# Editing a nanobody against a bacterial beta flower protein

Our target was a bacterial 4-fold beta flower domain-containing protein: MVKIDGNNVYRGAEKIGFISGNYIYDQDGDKAGYFEDNYIYDREGNRQAYIQEDYLESYSGSSSKVSLDKINESVEGGVLSEIGRCAVYLLLGD

Our starting binder was this nanobody: QVQLVESGGGLVQAGGSLRLSCAASGATDIVLAYTWFRQAPGKEREFVAAVVVNGGSTTYLPSVKGRFTISRDNAKNTVYLQMSSLKPEDTAVYYCGGGVKLFAKSPSAIDYWGQGTQVTVSS

Co-folded model of the target and the binder:
């Protein structure tokens, strides 16, 4: 589980990344990716996932998907859109 | 459901090079990214590099950037770590990881692990 406090993302006491606008950065300050509309992109602009109904679905050519309820249990706090919470989950982990 | 098997470890002199391989098998279509981690004696498992399956984006531990290259051969379902300019500090067991997170730099975010391959860099 990760916790969002302001713009920072934590696992326990460890800062594992931060959010700036619609961009997600990792603990080394490197851009991990971004979100726009209902899509999540990596830092090179490759579309990696999207929200459809109650699920976050990947573009990896698999049936891999995660319920939004599970993501909401895994990502706590913050004032962030539903797609933004999914981006934290997908790009930084839980 | 996903099996990861590392190979290519060994003993090498400082300044040398080594290429590690990670053969993935099973239900690999669910894996979104592959990673390399390493664990030196008495230390915790440390992130080294990751490659995203879709599009091939990579990220690296800062101390290995420029010396190590992660890559993936899609046809062989194999991930590589090309290591060059090796230092004694790089001595560790190297683990291949895989999962459904793109840049999982924490061991707890990895869904599948290999058994590890030993890399020893002599001075």
């Amino acid at each position: 589980m990760v916790k969002i406090d302001g713009n920072n993302v934590y696992r326990g006491a460890e800062k594992i990344g931060f959010i700036s606008g619609n961009y997600i950065y990792d603990q080394d300050g490197d851009k991990a990716g971004y979100f726009e509309d209902n899509y999540i992109y990596d830092r090179e602009g490759n579309r990696q996932a999207y929200i459809q109904e109650d699920y976050l679905e990947s573009y990896s050519g698999s049936s891999s998907k995660v319920s939004l309820d599970k993501i909401n249990e895994s990502v706590e706090g913050g004032v962030l859109s539903e797609i933004g919470r999914c981006a934290v989950y997908l790009l930084l982990g839980d | 459901q996903v099996q990861l098997v590392e190979s290519g470890g060994g003993l090498v002199q400082a300044g040398g090079s080594l290429r590690l391989s990670c053969a993935a098998s099973g239900a690999t279509d669910i894996v979104l990214a592959y990673t390399w981690f390493r664990q030196a004696p008495g230390k915790e498992r440390e992130f080294v590099a990751a490659v995203v399956v879709n599009g091939g984006s990579t990220t690296y531990l800062p101390s290995v950037k420029g010396r190590f290259t992660i890559s993936r051969d899609n046809a062989k379902n194999t991930v590589y770590l090309q290591m060059s300019s090796l230092k004694p500090e790089d001595t560790a067991v190297y683990y291949c990881g895989g999962g459904v997170k793109l840049f999982a730099k924490s061991p707890s975010a990895i869904d599948y692990w290999g058994q590890g391959t030993q890399v020893t860099v002599s001075s």

Residues are numbered sequentially along each chain, without an antibody numbering scheme. Every structure and every shift in binding here was computed rather than measured.

Let's begin with the site. The binder's CDR3 lay against a hydrophobic helical stretch of the target, Y89 to L92, and reached the charged target residues R11, D26, D28 and D94. CDR2 met a polar target segment running from D42 to Q48, while CDR1 touched the target's S58 and S62. From the binder's framework, P62 rested on the target's D28.

At each step, a script made an edit to the best design so far, which we'll call the current lead.

## S106->P

The S106->P variant's predicted grip on the target was far looser than before. In CDR3, S106 had formed a hydrogen bond with the target's R11. Proline has no hydroxyl or backbone NH, and it restricts the loop's shape, so lost bonding or strain could have been responsible. The variant could not be placed reliably on the target, which left the cause open.

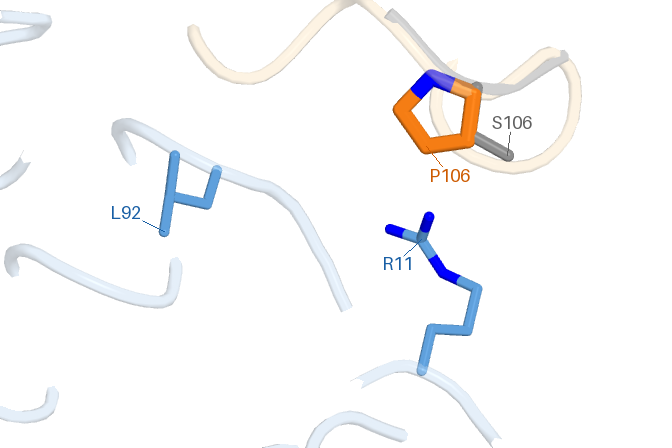
S106->P laid onto the earlier design's pose, with the old side chain in gray, the new one in orange, and target residues R11 and L92 in blue. Throughout, dashed lines are the polar contacts of just the one model drawn; some don't hold up in repeat predictions, and the text doesn't count them.

## D29->P

So, D29->P versus the current lead: the variant was predicted to bind much more weakly. D29, in CDR1, had leaned on the target's S62 and hydrogen-bonded to it through its own backbone. No dependable binding arrangement emerged with proline, whose ring may have disturbed the backbone geometry that this contact needed.

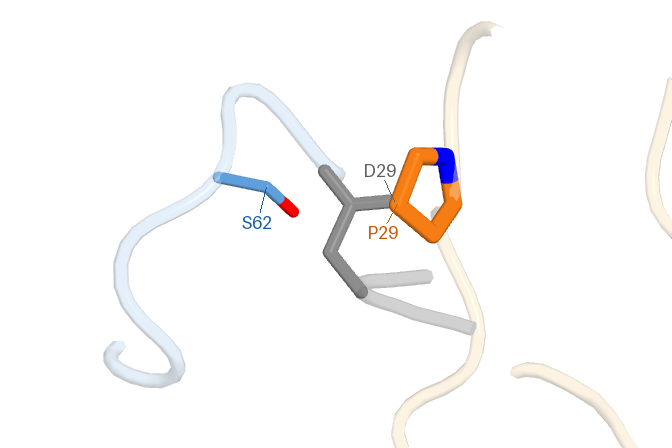
D29->P beside the target's S62.

## G55->T

According to the prediction, G55->T made the binder much worse at holding the target. This CDR2 glycine had only brushed the target's E44 and N46, so its contacts offered little explanation, and the variant's placement was uncertain. Glycine permits turns that a branched residue resists, and perhaps such a turn positioned the binder's neighboring N54 and S57.

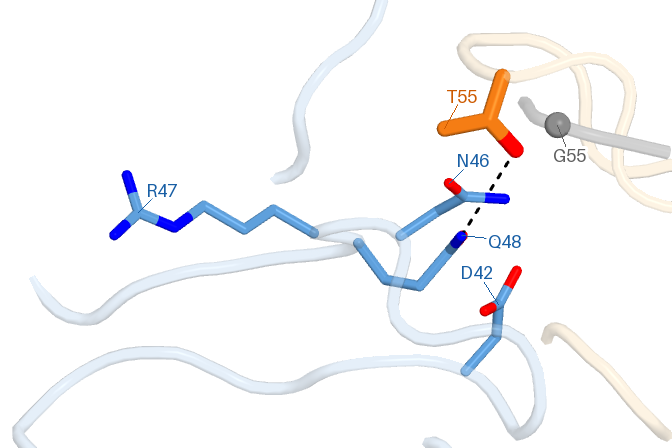
G55->T with target residues D42, N46, R47 and Q48.

## S57->R

Carrying S57->R, the binder formed a modelled interaction far weaker than the current lead's. S57, in CDR2, had hydrogen-bonded to the target's D42 and E44. You might expect arginine to suit those acids, yet no convincing complex emerged. One reading is that a small hydroxyl fitted where a long side chain could not.

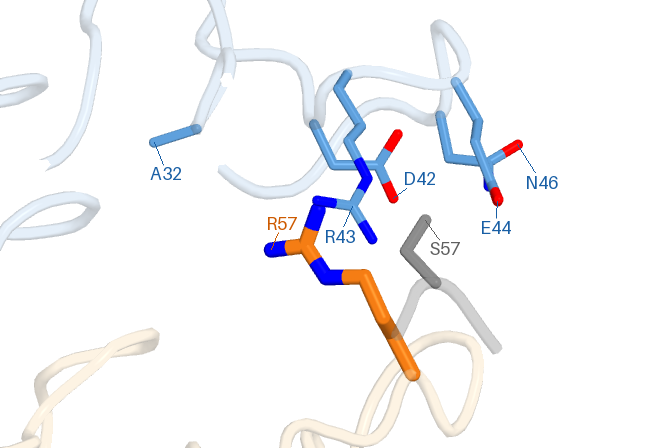
S57->R among the target's A32, D42, R43, E44 and N46.

## K101->M

The next edit was K101->M, and the predicted outcome for binding was a steep decline. In CDR3, K101 had lain against the target's Y89 and G93 and formed a salt bridge with its D94. Methionine offered similar length without the charge, and the variant had no reliable position on the target. That suggested D94 needed a polar partner. The starting design remained the current lead.

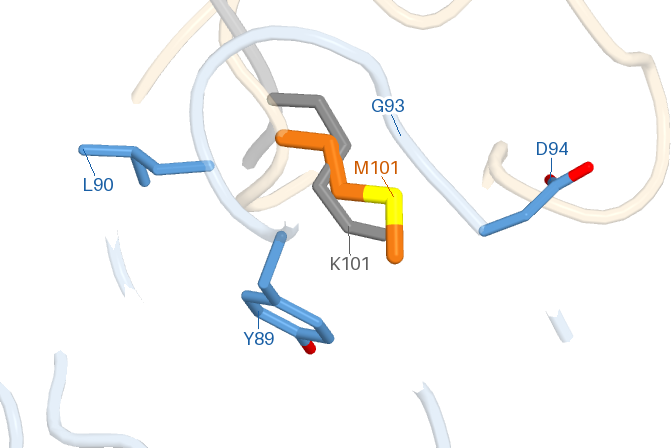
K101->M near target residues Y89, L90, G93 and D94.

## A109->S

The A109->S variant's computed grip was tighter than before. A109, in CDR3, had made no consistent contact, whereas serine hydrogen-bonded to the backbone of the target's D94. Over in CDR2, N54 gained packing against the target's Q48, and S57 lost its bond to the target's D42.

The benefit plausibly came from adding a hydrogen bond with very little extra bulk. This variant became the current lead.

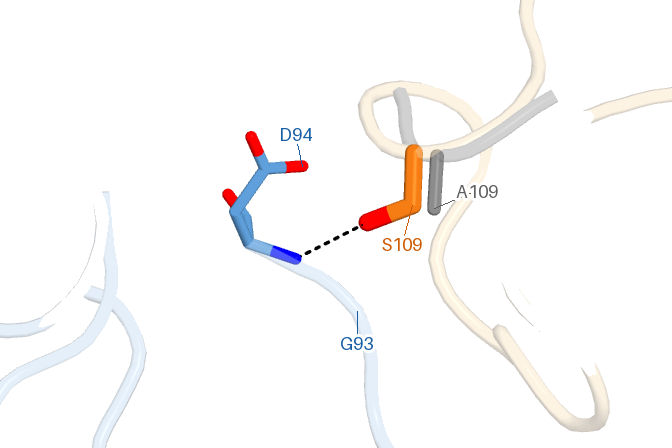
A109->S next to the target's G93 and D94.

## T58->N

Now, T58->N versus the current lead: the variant was expected to bind more weakly. Both residues at this CDR2 position bonded to the target's R43 through their backbone, so the local contact didn't explain the decline. What disappeared was a backbone hydrogen bond that the current lead made between its F103 and the target's L91. Losing threonine's branched shape may have shifted how the binder sat, and the edit was dropped.

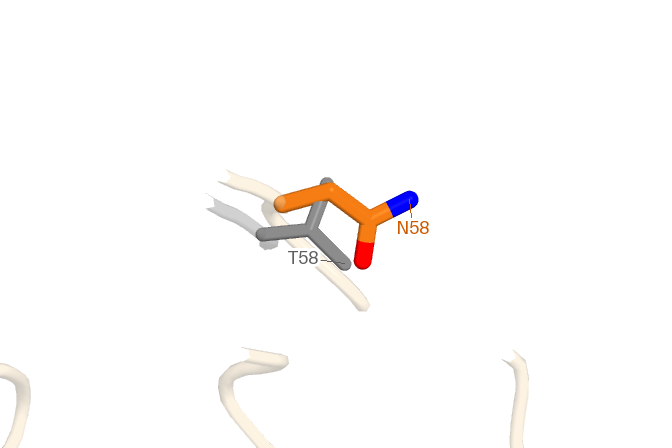
T58->N, with no target residue near enough to be drawn.

## L102->T

In the prediction, L102->T left the binder far less able to hold the target. L102, in CDR3, had nestled against the target's Q48, L90 and L91, with a backbone-to-backbone hydrogen bond to L90. Threonine is shorter and more polar, and probably covered that largely greasy patch poorly, although there was no trustworthy complex to inspect.

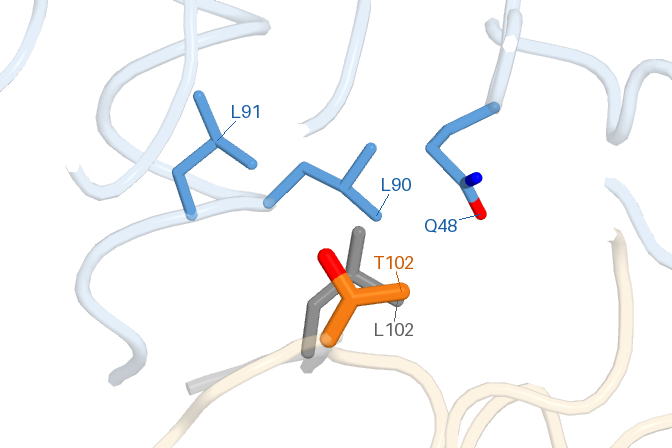
L102->T with the target's Q48, L90 and L91.

## L102->M

With L102->M, the binder's predicted interaction was weaker than that of the current lead. Methionine kept leucine's packing partners and backbone bond, and even reached the target's D42, so the contacts alone didn't account for the loss. Its flexible chain may have cost more to hold still, or filled the space less snugly. Leucine stayed.

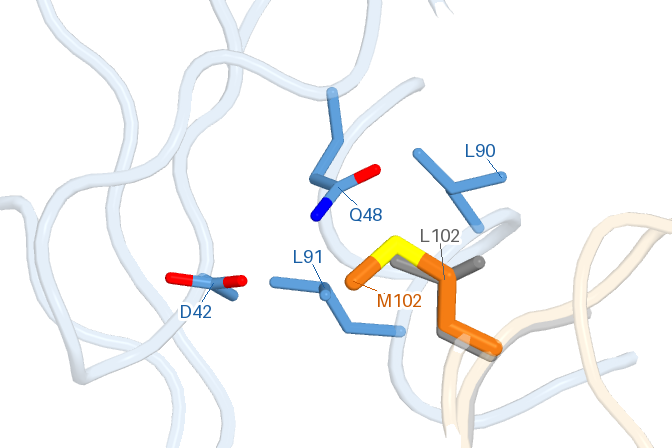
L102->M against target residues D42, Q48, L90 and L91.

## S57->H

Then came S57->H, and the computed result was a large drop in binding. In the current lead, S57 sat against the target's E44; with histidine, the binder could not be positioned with confidence. A ring had now fared as poorly as arginine's long chain, supporting the idea that this part of CDR2 had little room.

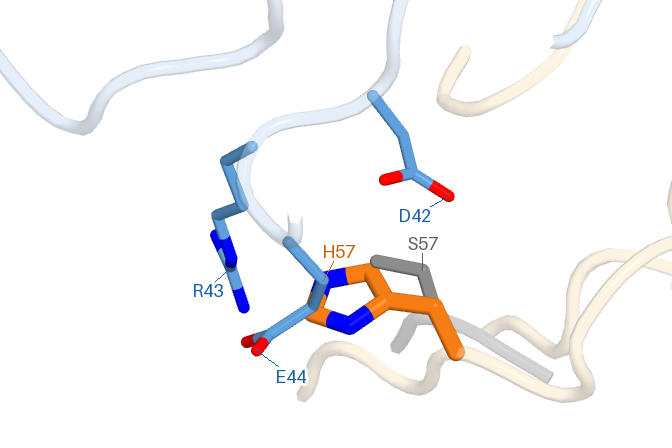
S57->H beside the target's D42, R43 and E44.

## V100->R

The V100->R variant's modelled hold on the target was firmer than before. V100, in CDR3, had only grazed the target's Y89 and L90. Arginine ended up near the target's K70, a pairing of like charges that would ordinarily be unfavorable, so its own contacts didn't explain the gain.

Elsewhere, the binder's L32 picked up packing on the target's S60, possibly reflecting a small adjustment in fit. The current lead now carried V100->R + A109->S.

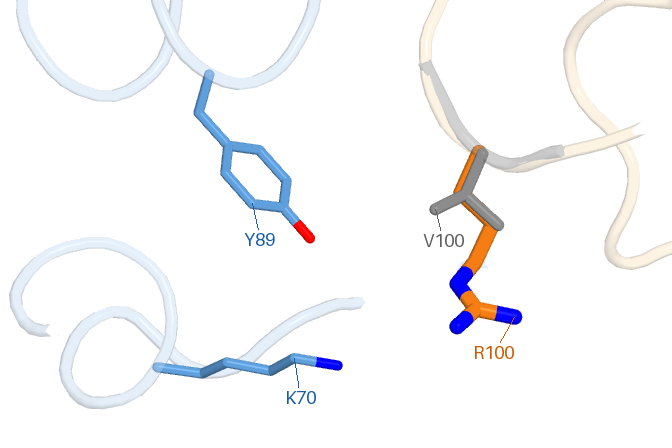
V100->R with target residues K70 and Y89.

## S57->R, revisited

So, S57->R versus this updated current lead: the variant was predicted to bind far more weakly. Here the binder's serine was again hydrogen-bonded to the target's D42 and E44, and arginine again yielded no credible arrangement. Seeing this in two backgrounds suggested a local problem of size that a complementary charge could not overcome.

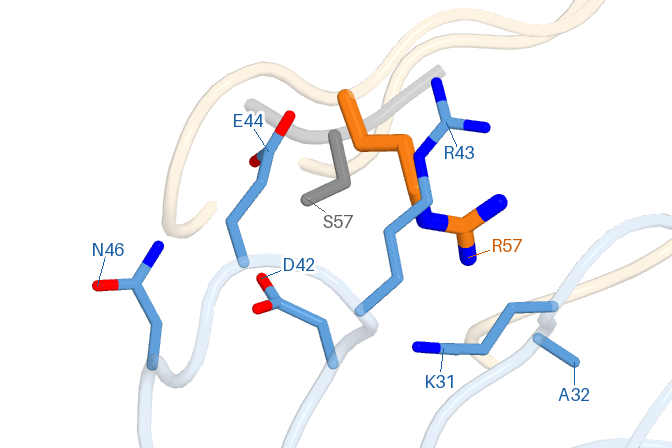
S57->R amid the target's K31, A32, D42, R43, E44 and N46.

## K101->H

According to the prediction, K101->H made the binder far better at holding the target. Like lysine, histidine lay against the target's Y89, G93 and D94. It replaced the salt bridge to D94 with a hydrogen bond and also bonded to the backbone of Y89, while the binder's L32 lost its contact with the target's S60.

Think back to methionine, which had no comparable bonding group. Histidine's compact ring has nitrogens that can donate or accept hydrogen bonds, and it apparently served both the acid and the nearby backbone. The edit joined V100->R + A109->S in the current lead.

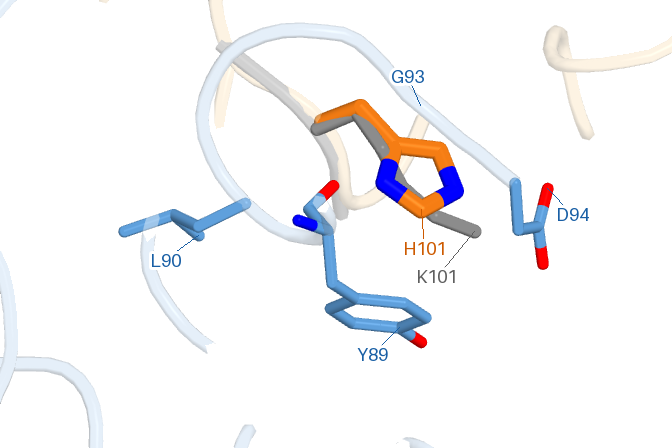
K101->H alongside target residues Y89, L90, G93 and D94.

## A104->H

Carrying A104->H, the binder had a much weaker computed interaction than the current lead. This CDR3 alanine had just skimmed the target's L91, L92 and G93. Histidine pressed against L92 and bonded to its backbone, and the binder's K105 gained a salt bridge to the target's D30.

But consider the cost. The binder's F103 lost both its packing on the target's A32 and its backbone bond to the target's L91, and framework P62 left the target's D28. The larger residue seemed to have displaced contacts worth more than those it added, and alanine was retained.

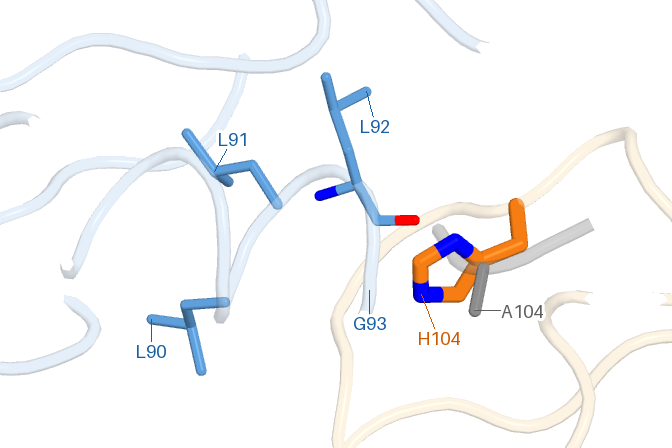
A104->H by the target's L90, L91, L92 and G93.

## L102->V

The binder next received L102->V, and predicted binding fell sharply. Valine still touched the target's Q48, L90 and L91 and kept the backbone bond. However, the binder's N54 and P62 lost their packing on the target's Q48 and D28, respectively. Perhaps the binder had to shift for the shorter side chain to reach. Hydrophobicity alone did not appear to be enough here.

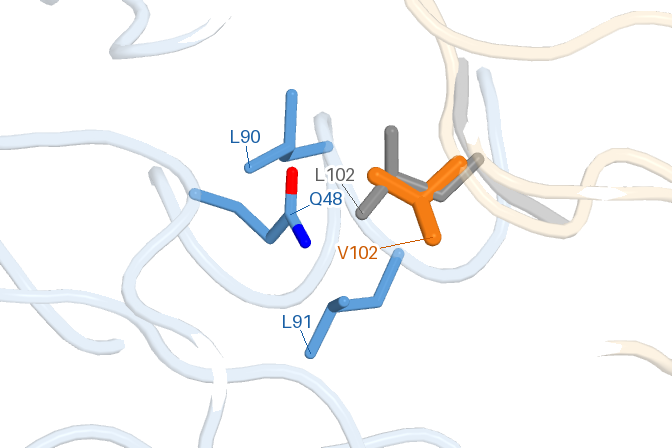
L102->V near target residues Q48, L90 and L91.

## L32->Y

The L32->Y variant's expected grip was much looser than before. L32, in CDR1, had rested on the target's S58, and with tyrosine there was no well-defined binding position. The larger, rigid ring may have been too much for the space, though a single substitution could not separate size from polarity.

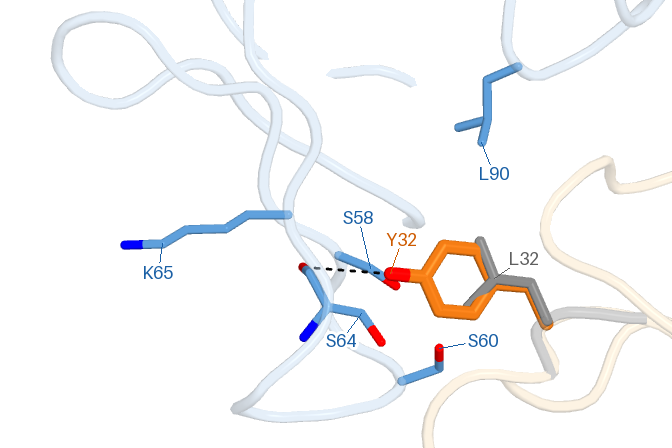
L32->Y with the target's S58, S60, S64, K65 and L90.

## I30->V

And I30->V versus the current lead: they were predicted to bind about equally well. This CDR1 isoleucine had made only glancing contact with the target's S63 and S64, and valine made none that persisted. Trimming a carbon presumably mattered little because the side chain had contributed little. The current lead kept I30.

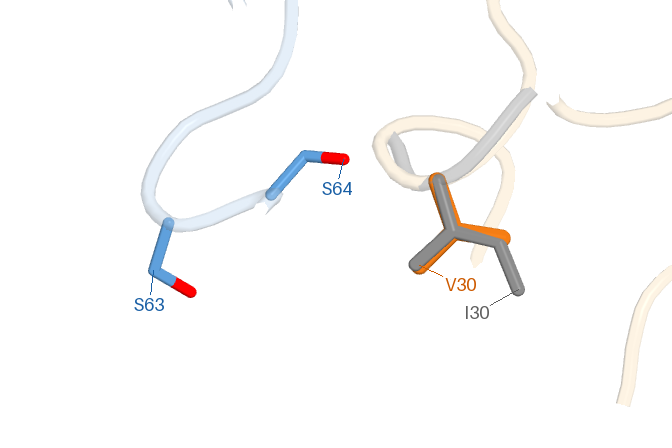
I30->V near the target's S63 and S64.

## L102->K

By the prediction, L102->K made the binder far poorer at holding the target. Leucine's fit against the target's Q48, L90 and L91 gave way to a complex too uncertain to interpret. Lysine had the reach, but burying its charged tip against those target leucines would probably have been costly.

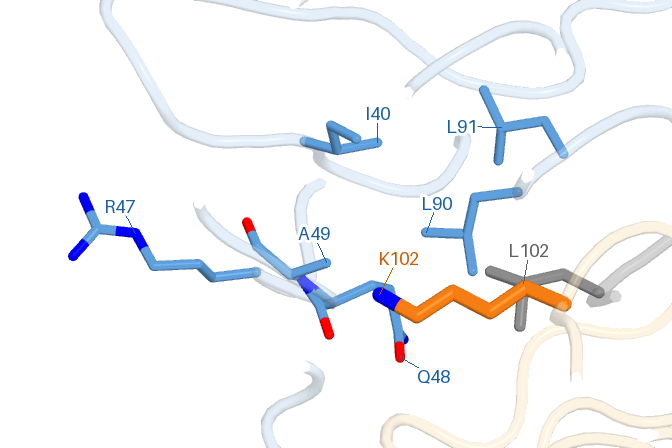
L102->K laid onto the earlier design's pose, with target residues I40, R47, Q48, A49, L90 and L91.

## H101->L

With H101->L, the binder formed a modelled interaction far weaker than the current lead's. Leucine settled against the target's L90, L92 and G93, giving up histidine's hydrogen bonds to the target's Y89 and D94. The binder's F103 also lost its backbone bond to the target's L91, and framework P62 came away from the target's D28.

New contacts from the binder's R100 to the target's Y89, and from its T58 backbone to the target's E44, did not compensate. As with methionine, a nonpolar side chain seemed unable to meet this position's bonding needs, so histidine stayed.

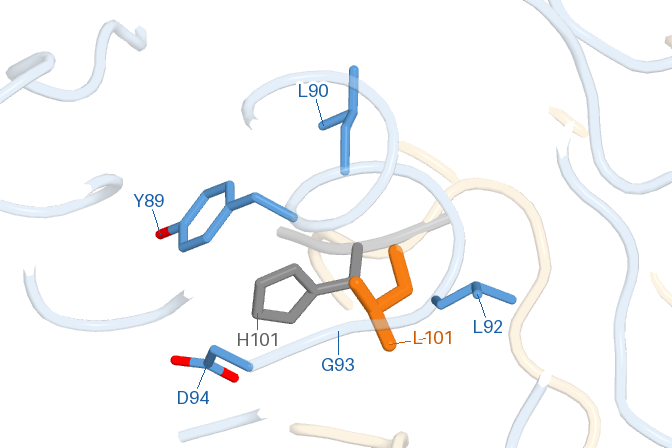
H101->L among the target's Y89, L90, L92, G93 and D94.

## V100->R + K101->H + A109->S

The best design overall carried V100->R + K101->H + A109->S. It was predicted to bind far better than the starting nanobody, and its interface was modelled with confidence.

Here is its sequence: QVQLVESGGGLVQAGGSLRLSCAASGATDIVLAYTWFRQAPGKEREFVAAVVVNGGSTTYLPSVKGRFTISRDNAKNTVYLQMSSLKPEDTAVYYCGGGRHLFAKSPSSIDYWGQGTQVTVSS

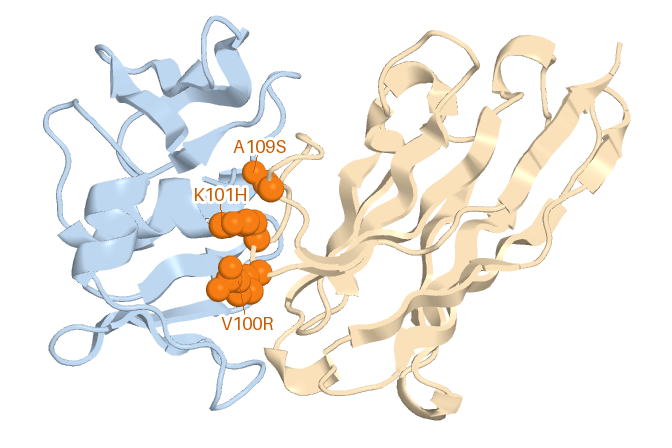
The whole final complex, with the target in pale blue, the binder in pale orange, and the side chains changed by V100->R + K101->H + A109->S as orange spheres.

So what did this target want from a binder? The predictions favored a CDR3 fitted closely to the target's Y89 to D94 stretch. At binder position 101, they preferred a side chain that could both pack and form polar bonds, with histidine well ahead of lysine. At 102, leucine beat every shorter, more flexible or charged alternative tried, and its backbone and that of F103 bonded to the target's L90 and L91.

Around that core, the favored design used serines: S109 was within reach of the target's D94 backbone, while S106 and S108 bonded to the target's R11. Its K105 paired with the target's D26 and D28, and its N54 bonded to the target's R47 and Q48, though neither was tested by an edit. Arginine was preferred to valine at binder position 100, for reasons that remained unclear.

Elsewhere on the binder, the predictions favored keeping G55, S57 and A104 small, retaining L32 and T58, and avoiding proline at 29 and 106. Above all, they argued against a purely greasy residue at 101, a polar one at 102, and extra bulk at 57, even when its charge looked like a good match for the target.